Scientist: The target is a DUF3343 domain-containing protein from Proteinivorax: MKKKLLITFPTTYDSIKAEEVLKQHDVSLRVRPVPREISSDCGLAIQCELDIEEQALRFLKENEVEVEGIHYI

The starting nanobody, numbered sequentially like the target, is: QVQLVESGGGLVQPRGSLRLSCAASGFTYFIARMSWYRQAPGKEREMVSTIYWFTGRKNYSDSVKGRFTISRDNAKNTVYLHMNSLKPEDTAVYYCNAKVGNENPWGQGTQVTVSS

Here is the predicted structure of the unmutated complex.
């Protein structure tokens, strides 16, 4: 499976903090606009490799970053 | 298909209490959040409270802070709204809403009436 992980957030603050947290743990990521297929609202999402999913979500939860969606693109 | 079922509404006296329940079923996706909304006659539907599944973060509208508490039971995929110190202004149909994948399903609503 060659899909990527896309994480979406309920607020801009959560997306910004997520980027900071994941970079501090050396997670390779790309910040991108939320695809319209997923949400009609403006927002930022984090794209990263699928194999890091468990670790990325753990880092986010430990730092009280709220997540709104988890998608495989 | 995702279904939300509300229960617990009824008639209550001012300063009374009620507990609403919303059970979610029929989904294969991550539940991101569940929310309570309410709509009084002649008014727009308004958010009352939200609980997020990932961290458990909770939000309340200013009109219910300190009186209402949202909680969840992850094993049952159920959210509760504990309503205390009820006022006639709380009279409305209360609706459950969720975000599940790309869907935002609504329940059919449960009537709460606070008699003066």
């Amino acid at each position: 499976m060659k899909k990527k992980l896309l994480i979406t957030f309920p607020t801009t603050y959560d997306s910004i903090k997520a980027e900071e947290v994941l970079k501090q743990h050396d997670v390779s990521l790309r910040v991108r606009p939320v695809p319209r297929e997923i949400s009609s609202d403006c927002g930022l999402a984090i794209q990263c490799e699928l194999d890091i999913e468990e670790q990325a979500l753990r880092f986010l939860k430990e730092n009280e970053v709220e997540v709104e969606g988890i998608h495989y693109i | 298909q995702v279904q939300l079922v509300e229960s617990g509404g009824g008639l209550v006296q001012p300063r009374g209490s009620l507990r609403l329940s919303c059970a979610a079923s029929g989904f294969t996706y991550f539940i991101a959040r569940m929310s309570w909304y309410r709509q009084a006659p002649g008014k727009e539907r308004e958010m009352v409270s939200t609980i997020y599944w990932f961290t458990g973060r909770k939000n309340y509208s200013d009109s219910v802070k300190g009186r209402f508490t949202i909680s969840r039971d992850n094993a049952k995929n159920t959210v509760y709204l504990h309503m205390n110190s009820l006022k006639p202004e709380d009279t409305a149909v209360y609706y459950c809403n969720a975000k599940v994948g790309n869907e935002n399903p609504w329940g059919q609503g449960t009537q709460v009436t606070v008699s003066s």

Colleague: All structures and binding effects here are computed predictions, not laboratory measurements.

Scientist: What does Tyr29Ser do in the binder's CDR1?

Colleague: Tyr29 has no steady contact with the target. The substitution is predicted to be beneficial, so this variant becomes the template, the design we build on. Serine makes no steady contact either, leaving the gain unexplained.

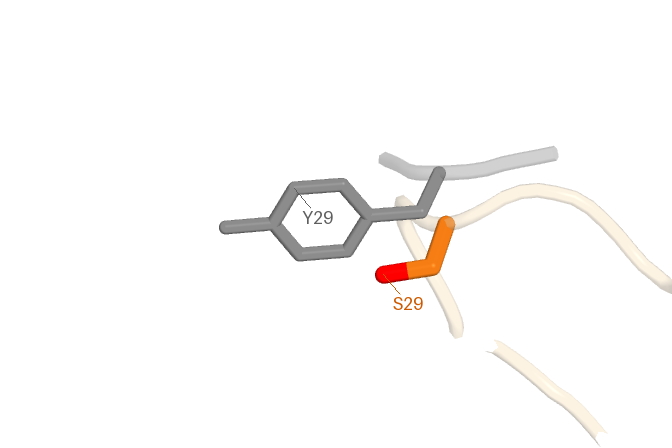
Tyr29Ser, with the old side chain gray and the new orange; target residues, blue elsewhere, are too distant to draw. Each close-up shows one of several predicted models, with close polar atoms joined by dashes; the discussion ignores those that don't recur across predictions.

Scientist: And Arg33Lys, in the same loop?

Colleague: Arg33 also lacks a lasting target partner. The variant comes out behind in the prediction and is dropped. Lysine gains no partner, so the contacts offer no reason.

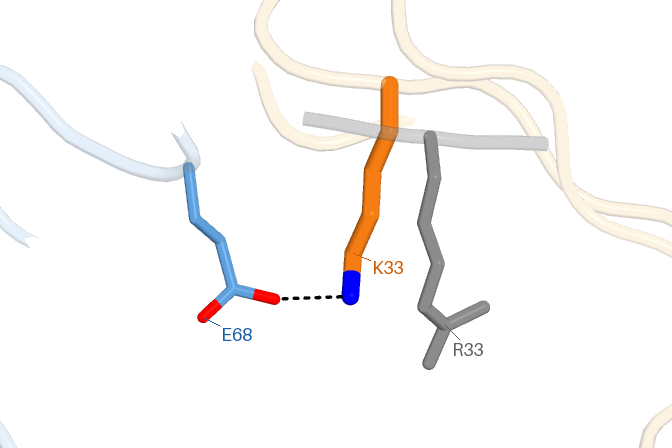
Arg33Lys beside target Glu68.

Scientist: What about Thr55Arg in CDR2?

Colleague: Thr55 rests against target Glu64 and Glu66, hydrogen-bonding to the latter through both backbone and side chain. Arginine is strongly disfavored by the calculation, and no reliable binding arrangement emerges. Its long side chain probably cannot reproduce threonine's close fit, despite the acidic surroundings.

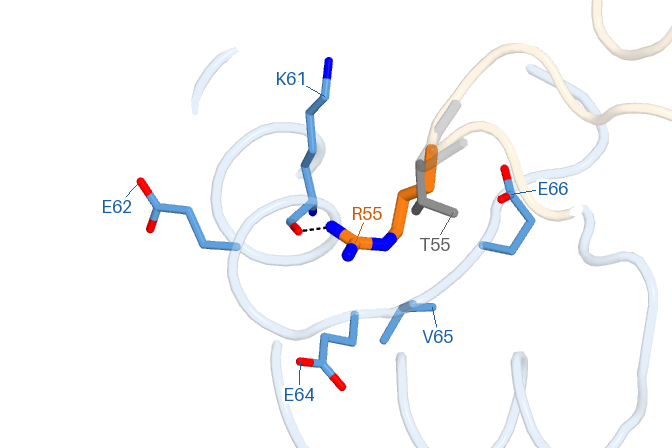
Thr55Arg with target Lys61, Glu64 and Glu66.

Scientist: How does Ala32Tyr/Phe54Tyr fare?

Colleague: Ala32 in CDR1 touches target Glu68, while Phe54 in CDR2 lies against target Leu57, Leu60, Lys61, Glu66 and Val67. This variant is expected to be a much weaker binder, and its placement is uncertain. Crowding at 32 or a hydroxyl in a largely hydrophobic patch could be responsible.

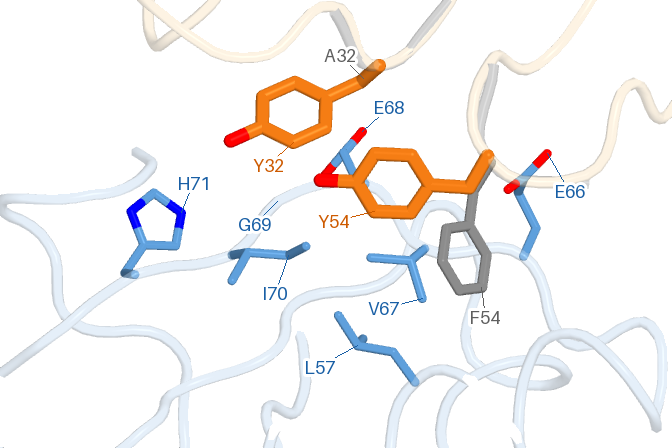
Ala32Tyr/Phe54Tyr laid onto the template's pose, with target Leu57, Val67 and Glu68.

Scientist: Does Asn102Ile in CDR3 change anything?

Colleague: Asn102 only grazes target Ile38. The substitution is predicted to be neutral, so the template stays. Isoleucine brushes target Ile38 and His71, probably burying too little surface to matter.

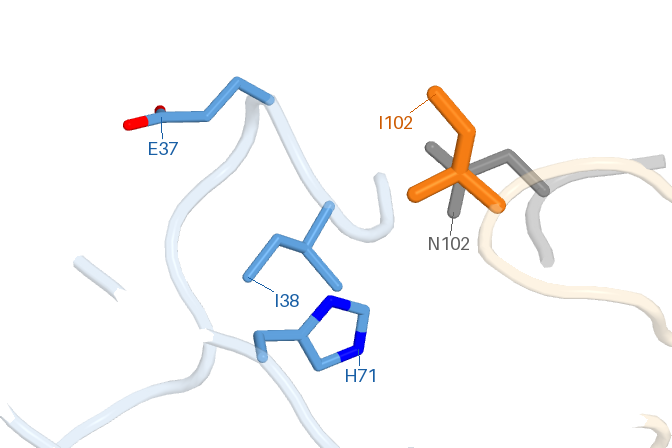
Asn102Ile with target Glu37, Ile38 and His71.

Scientist: And Lys99Asn, also in CDR3?

Colleague: Lys99 leans on Glu68, in a target strand. The variant is favored by the calculation and becomes the template. Asn99 hydrogen-bonds to that glutamate's backbone and side chain, while binder Arg33 gains a salt bridge and Tyr52 a hydrogen bond to it. The shorter amide may let these partners gather there. Binder Phe30 also reaches target Leu57, though Ala32 loses target Glu68 and Phe54 loses both target leucines.

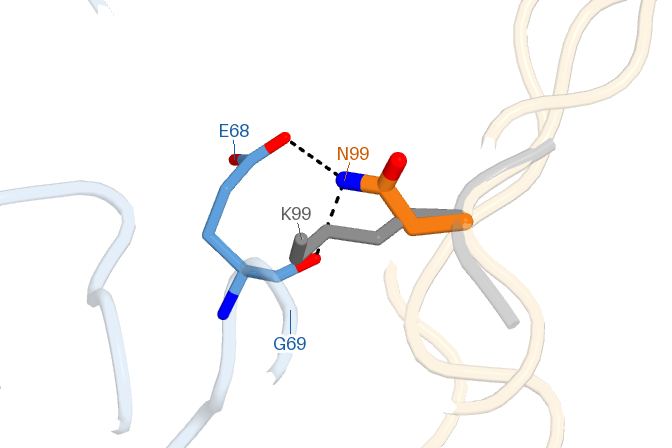
Lys99Asn with target Glu68 and Gly69, the old binder laid onto the new pose.

Scientist: What happens with Arg57Tyr in CDR2?

Colleague: Binder Arg57 forms a salt bridge with target Asp14 and touches Glu66. Tyrosine is expected to hurt badly, and the complex cannot be modelled with confidence. A neutral ring cannot replace that charge pairing, which is a likely cause.

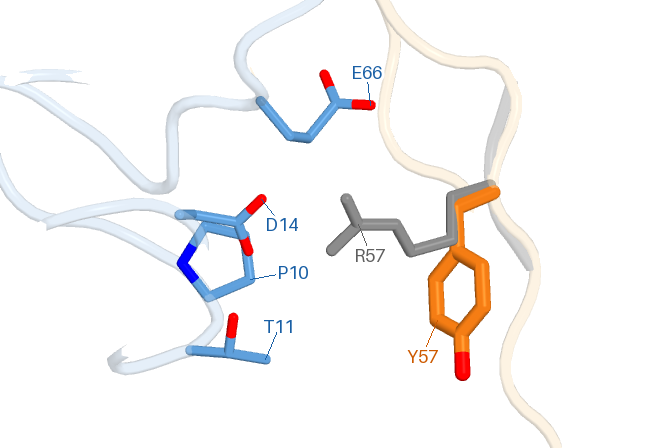
Arg57Tyr laid onto the template's pose, with target Asp14 and Glu66.

Scientist: What of the pair Arg33Lys/Phe54Leu?

Colleague: Arg33 now pairs with target Glu68. Phe54 touches target Lys61 and Val67 and makes a backbone hydrogen bond to Glu66. The variant is expected to be a stronger binder, and both substitutions enter the template. Those contacts persist, and Leu54 also reaches Leu57 and Leu60 on the target's helix. Binder Ser29 meets target Tyr72, Asn102 hydrogen-bonds to that tyrosine's backbone, and Ala32 meets target Gly69. Meanwhile, Asn99 loses its bond to the target Glu68 side chain, and Asn102 leaves target Ile70.

Leucine may fit the hydrophobic patch better. However, lysine alone was disfavored in a different template, so neither substitution can take the credit.

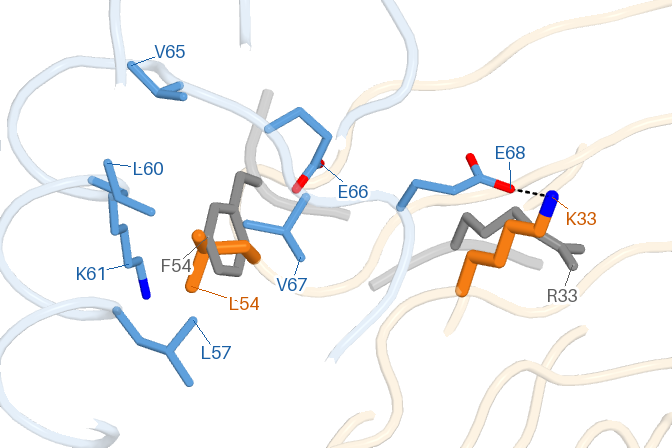
Arg33Lys/Phe54Leu with target Leu57, Leu60, Lys61, Val67 and Glu68.

Scientist: How about Arg57Lys/Gly101Leu?

Colleague: Arg57 still bridges to target Asp14, and Gly101 in CDR3 skims target Ile70, His71 and Tyr72. The pair comes out far behind in the prediction, without a dependable placement. Lysine keeps the charge but may lack arginine's reach and geometry, or leucine may crowd the target strand.

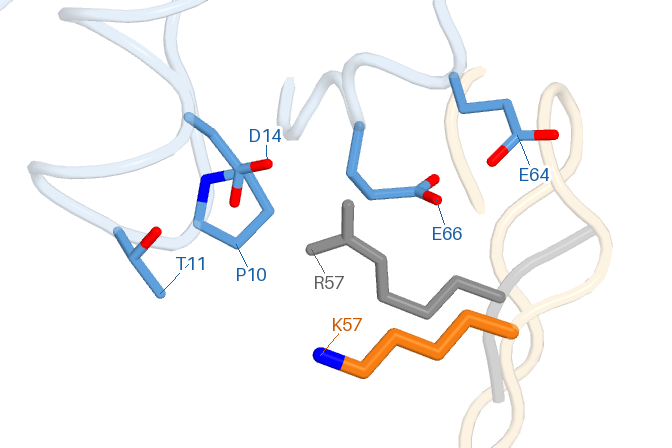
Arg57Lys with target Pro10, Asp14 and Glu66.

Scientist: What does Tyr52Val do in CDR2?

Colleague: Tyr52 sits against target Pro10, Glu66 and Glu68, hydrogen-bonding to Glu68. Valine is predicted to be highly deleterious, leaving the binder's position unresolved. It is probably too short to span those residues, and it has no hydroxyl.

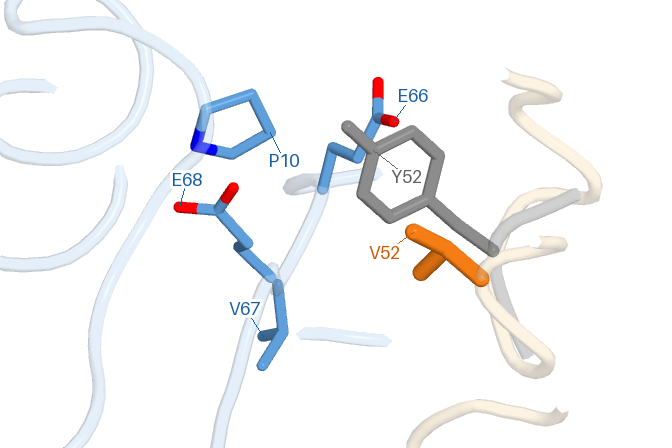
Tyr52Val with target Pro10, Glu66 and Glu68.

Scientist: And Asn99Asp?

Colleague: Asn99 hydrogen-bonds to the backbone of target Glu68. Aspartate is expected to hurt greatly. It hardly reaches that residue, and binder Asn102 loses its packing against target Tyr72. Swapping a hydrogen-bond donor for a negative charge beside a glutamate plausibly explains this.

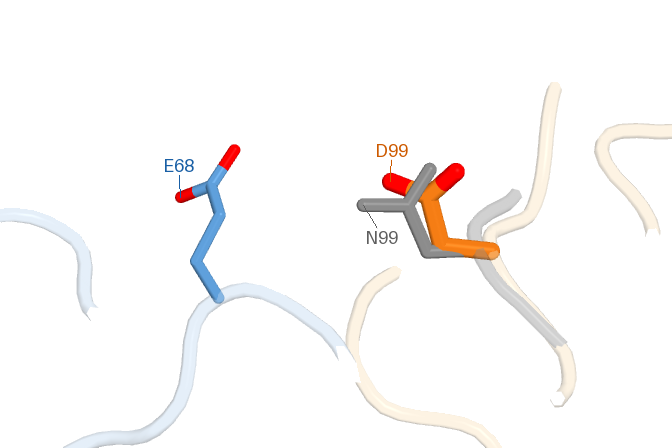
Asn99Asp beside target Glu68.

Scientist: What about Tyr52Lys?

Colleague: This replaces the ring lying against target Pro10, Glu66 and Glu68. The variant is heavily disfavored by the calculation and yields no trustworthy complex. A complementary charge apparently cannot stand in for tyrosine's shape and hydrogen bond.

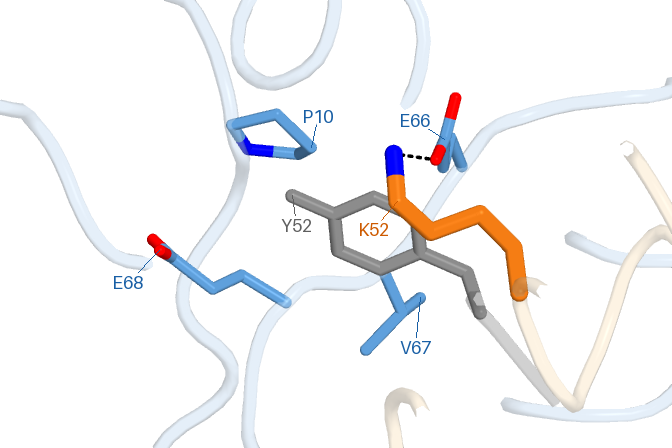
Tyr52Lys with target Pro10, Glu66 and Glu68.

Scientist: How does Tyr52Pro/Thr55Ile compare with the template?

Colleague: Along with that tyrosine, it replaces the threonine hydrogen-bonded to target Glu66. It is expected to be a far weaker binder, with no clear docking position. Proline may distort the loop, and isoleucine lacks threonine's hydroxyl, but their effects cannot be separated.

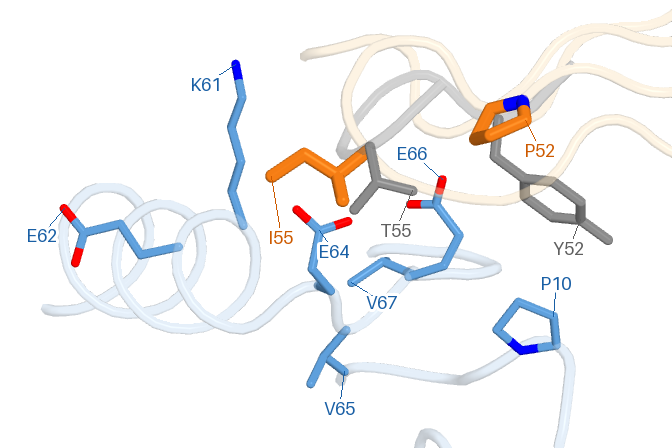
Tyr52Pro/Thr55Ile laid onto the template's pose, with target Pro10, Glu64 and Glu66.

Scientist: And Gly101Ser?

Colleague: Gly101 lies just within reach of target Ile70, His71 and Tyr72. Serine comes out behind in the prediction. It settles against target Tyr72 while binder Asn102 loses its own packing there, suggesting that a side chain at 101 displaces its neighbor.

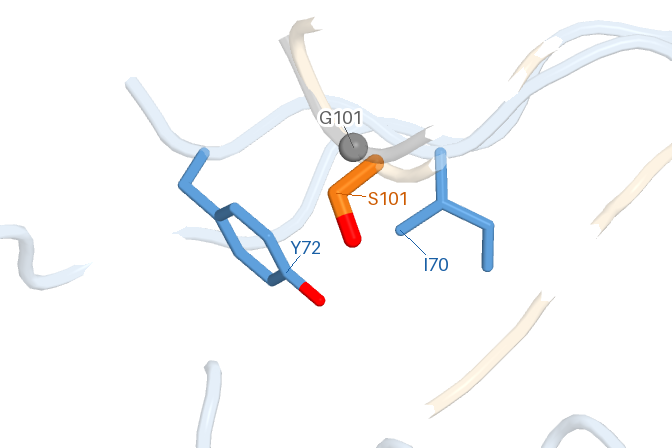
Gly101Ser with target Ile70 and Tyr72.

Scientist: What happens with Tyr52Ala/Arg57His?

Colleague: Tyr52 bonds to target Glu68 and Arg57 to target Asp14, and both touch Glu66. The pair is predicted to be severely deleterious, and no convincing interface forms. Alanine removes the ring, while histidine is shorter than arginine and mostly uncharged, so either could be responsible.

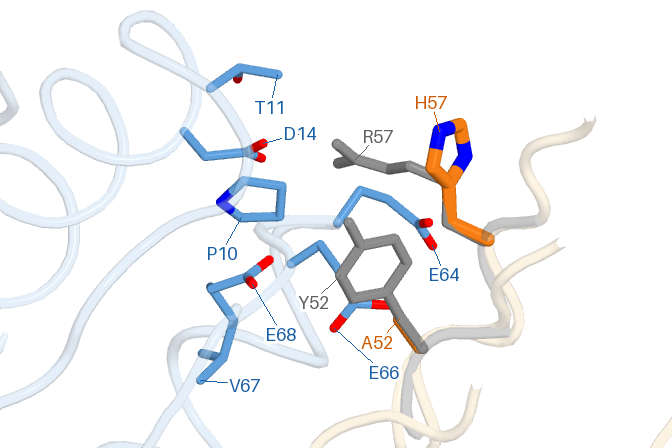
Tyr52Ala/Arg57His laid onto the template's pose, with target Pro10, Asp14, Glu66 and Glu68.

Scientist: What about Tyr52Phe/Asn102Lys?

Colleague: Tyr52 hydrogen-bonds to target Glu68, and Asn102 to the backbone of target Tyr72. The variant comes out far behind in the prediction. Phe52 keeps target Pro10 and Glu66 but loses Glu68, Lys102 merely brushes target His71, and binder Ala32 shifts from target Gly69 to Glu68. Either lost hydrogen bond could matter, so this does not isolate the hydroxyl.

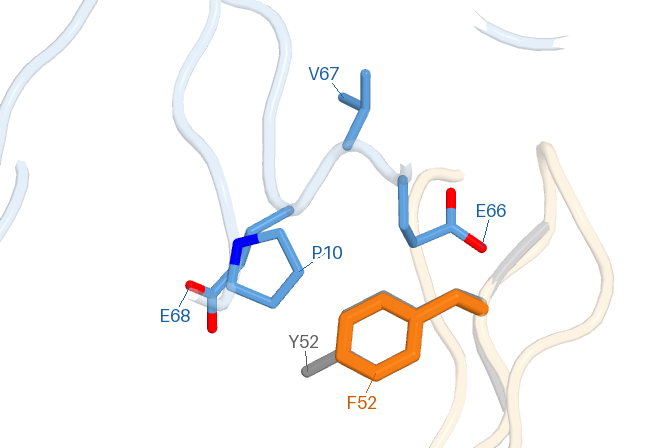
Tyr52Phe with target Pro10, Glu66 and Glu68.

Scientist: And Tyr52Leu?

Colleague: Again, the tyrosine spans target Pro10, Glu66 and Glu68. Leucine is expected to hurt severely. It still touches Pro10 and Glu68, but without the hydrogen bond. Binder Leu54 and Thr55 lose their backbone bonds to target Glu66, and Arg57 loses its salt bridge, suggesting that tyrosine positions much of CDR2.

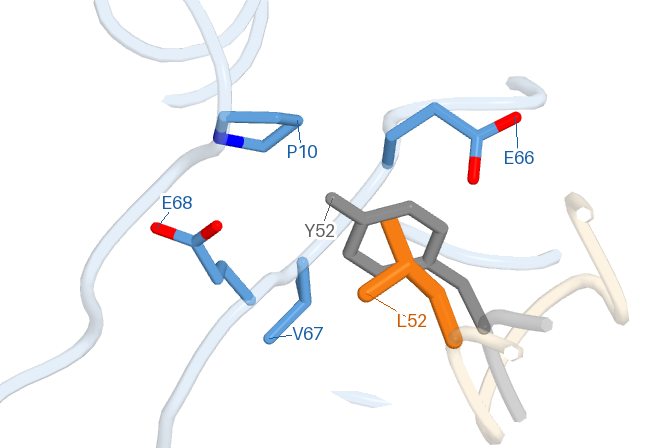
Tyr52Leu with target Pro10, Glu66 and Glu68.

Scientist: Which design is best overall?

Colleague: The template carrying Tyr29Ser/Arg33Lys/Phe54Leu/Lys99Asn has a confidently modelled interface and is expected to be a much stronger binder than the start: QVQLVESGGGLVQPRGSLRLSCAASGFTSFIAKMSWYRQAPGKEREMVSTIYWLTGRKNYSDSVKGRFTISRDNAKNTVYLHMNSLKPEDTAVYYCNANVGNENPWGQGTQVTVSS

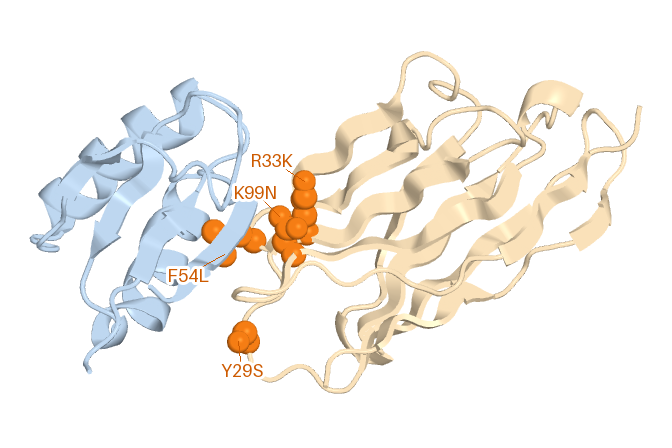
The final complex, with the target pale blue, the binder pale orange and substituted side chains as orange spheres.

Scientist: So what does this target want from a binder?

Colleague: The predictions favor a CDR2 with Tyr52 spanning target Pro10, Glu66 and Glu68, Thr55 hydrogen-bonding to target Glu66, and Arg57 pairing with target Asp14. Hydrophobic Leu54 against the target's helix and positive Lys33 beside target Glu68 are favored as a pair. In CDR3, neutral amides at 99 and 102 bond to the target's backbone, although isoleucine at 102 is tolerated in an earlier template. Serine is preferred to tyrosine at 29, for unclear reasons.

The predictions argue against replacing binder Tyr52, Thr55 or Arg57, placing a negative charge at 99, or adding a side chain at 101. Although the site is acidic, positive charge seems useful only where the side chain also fits.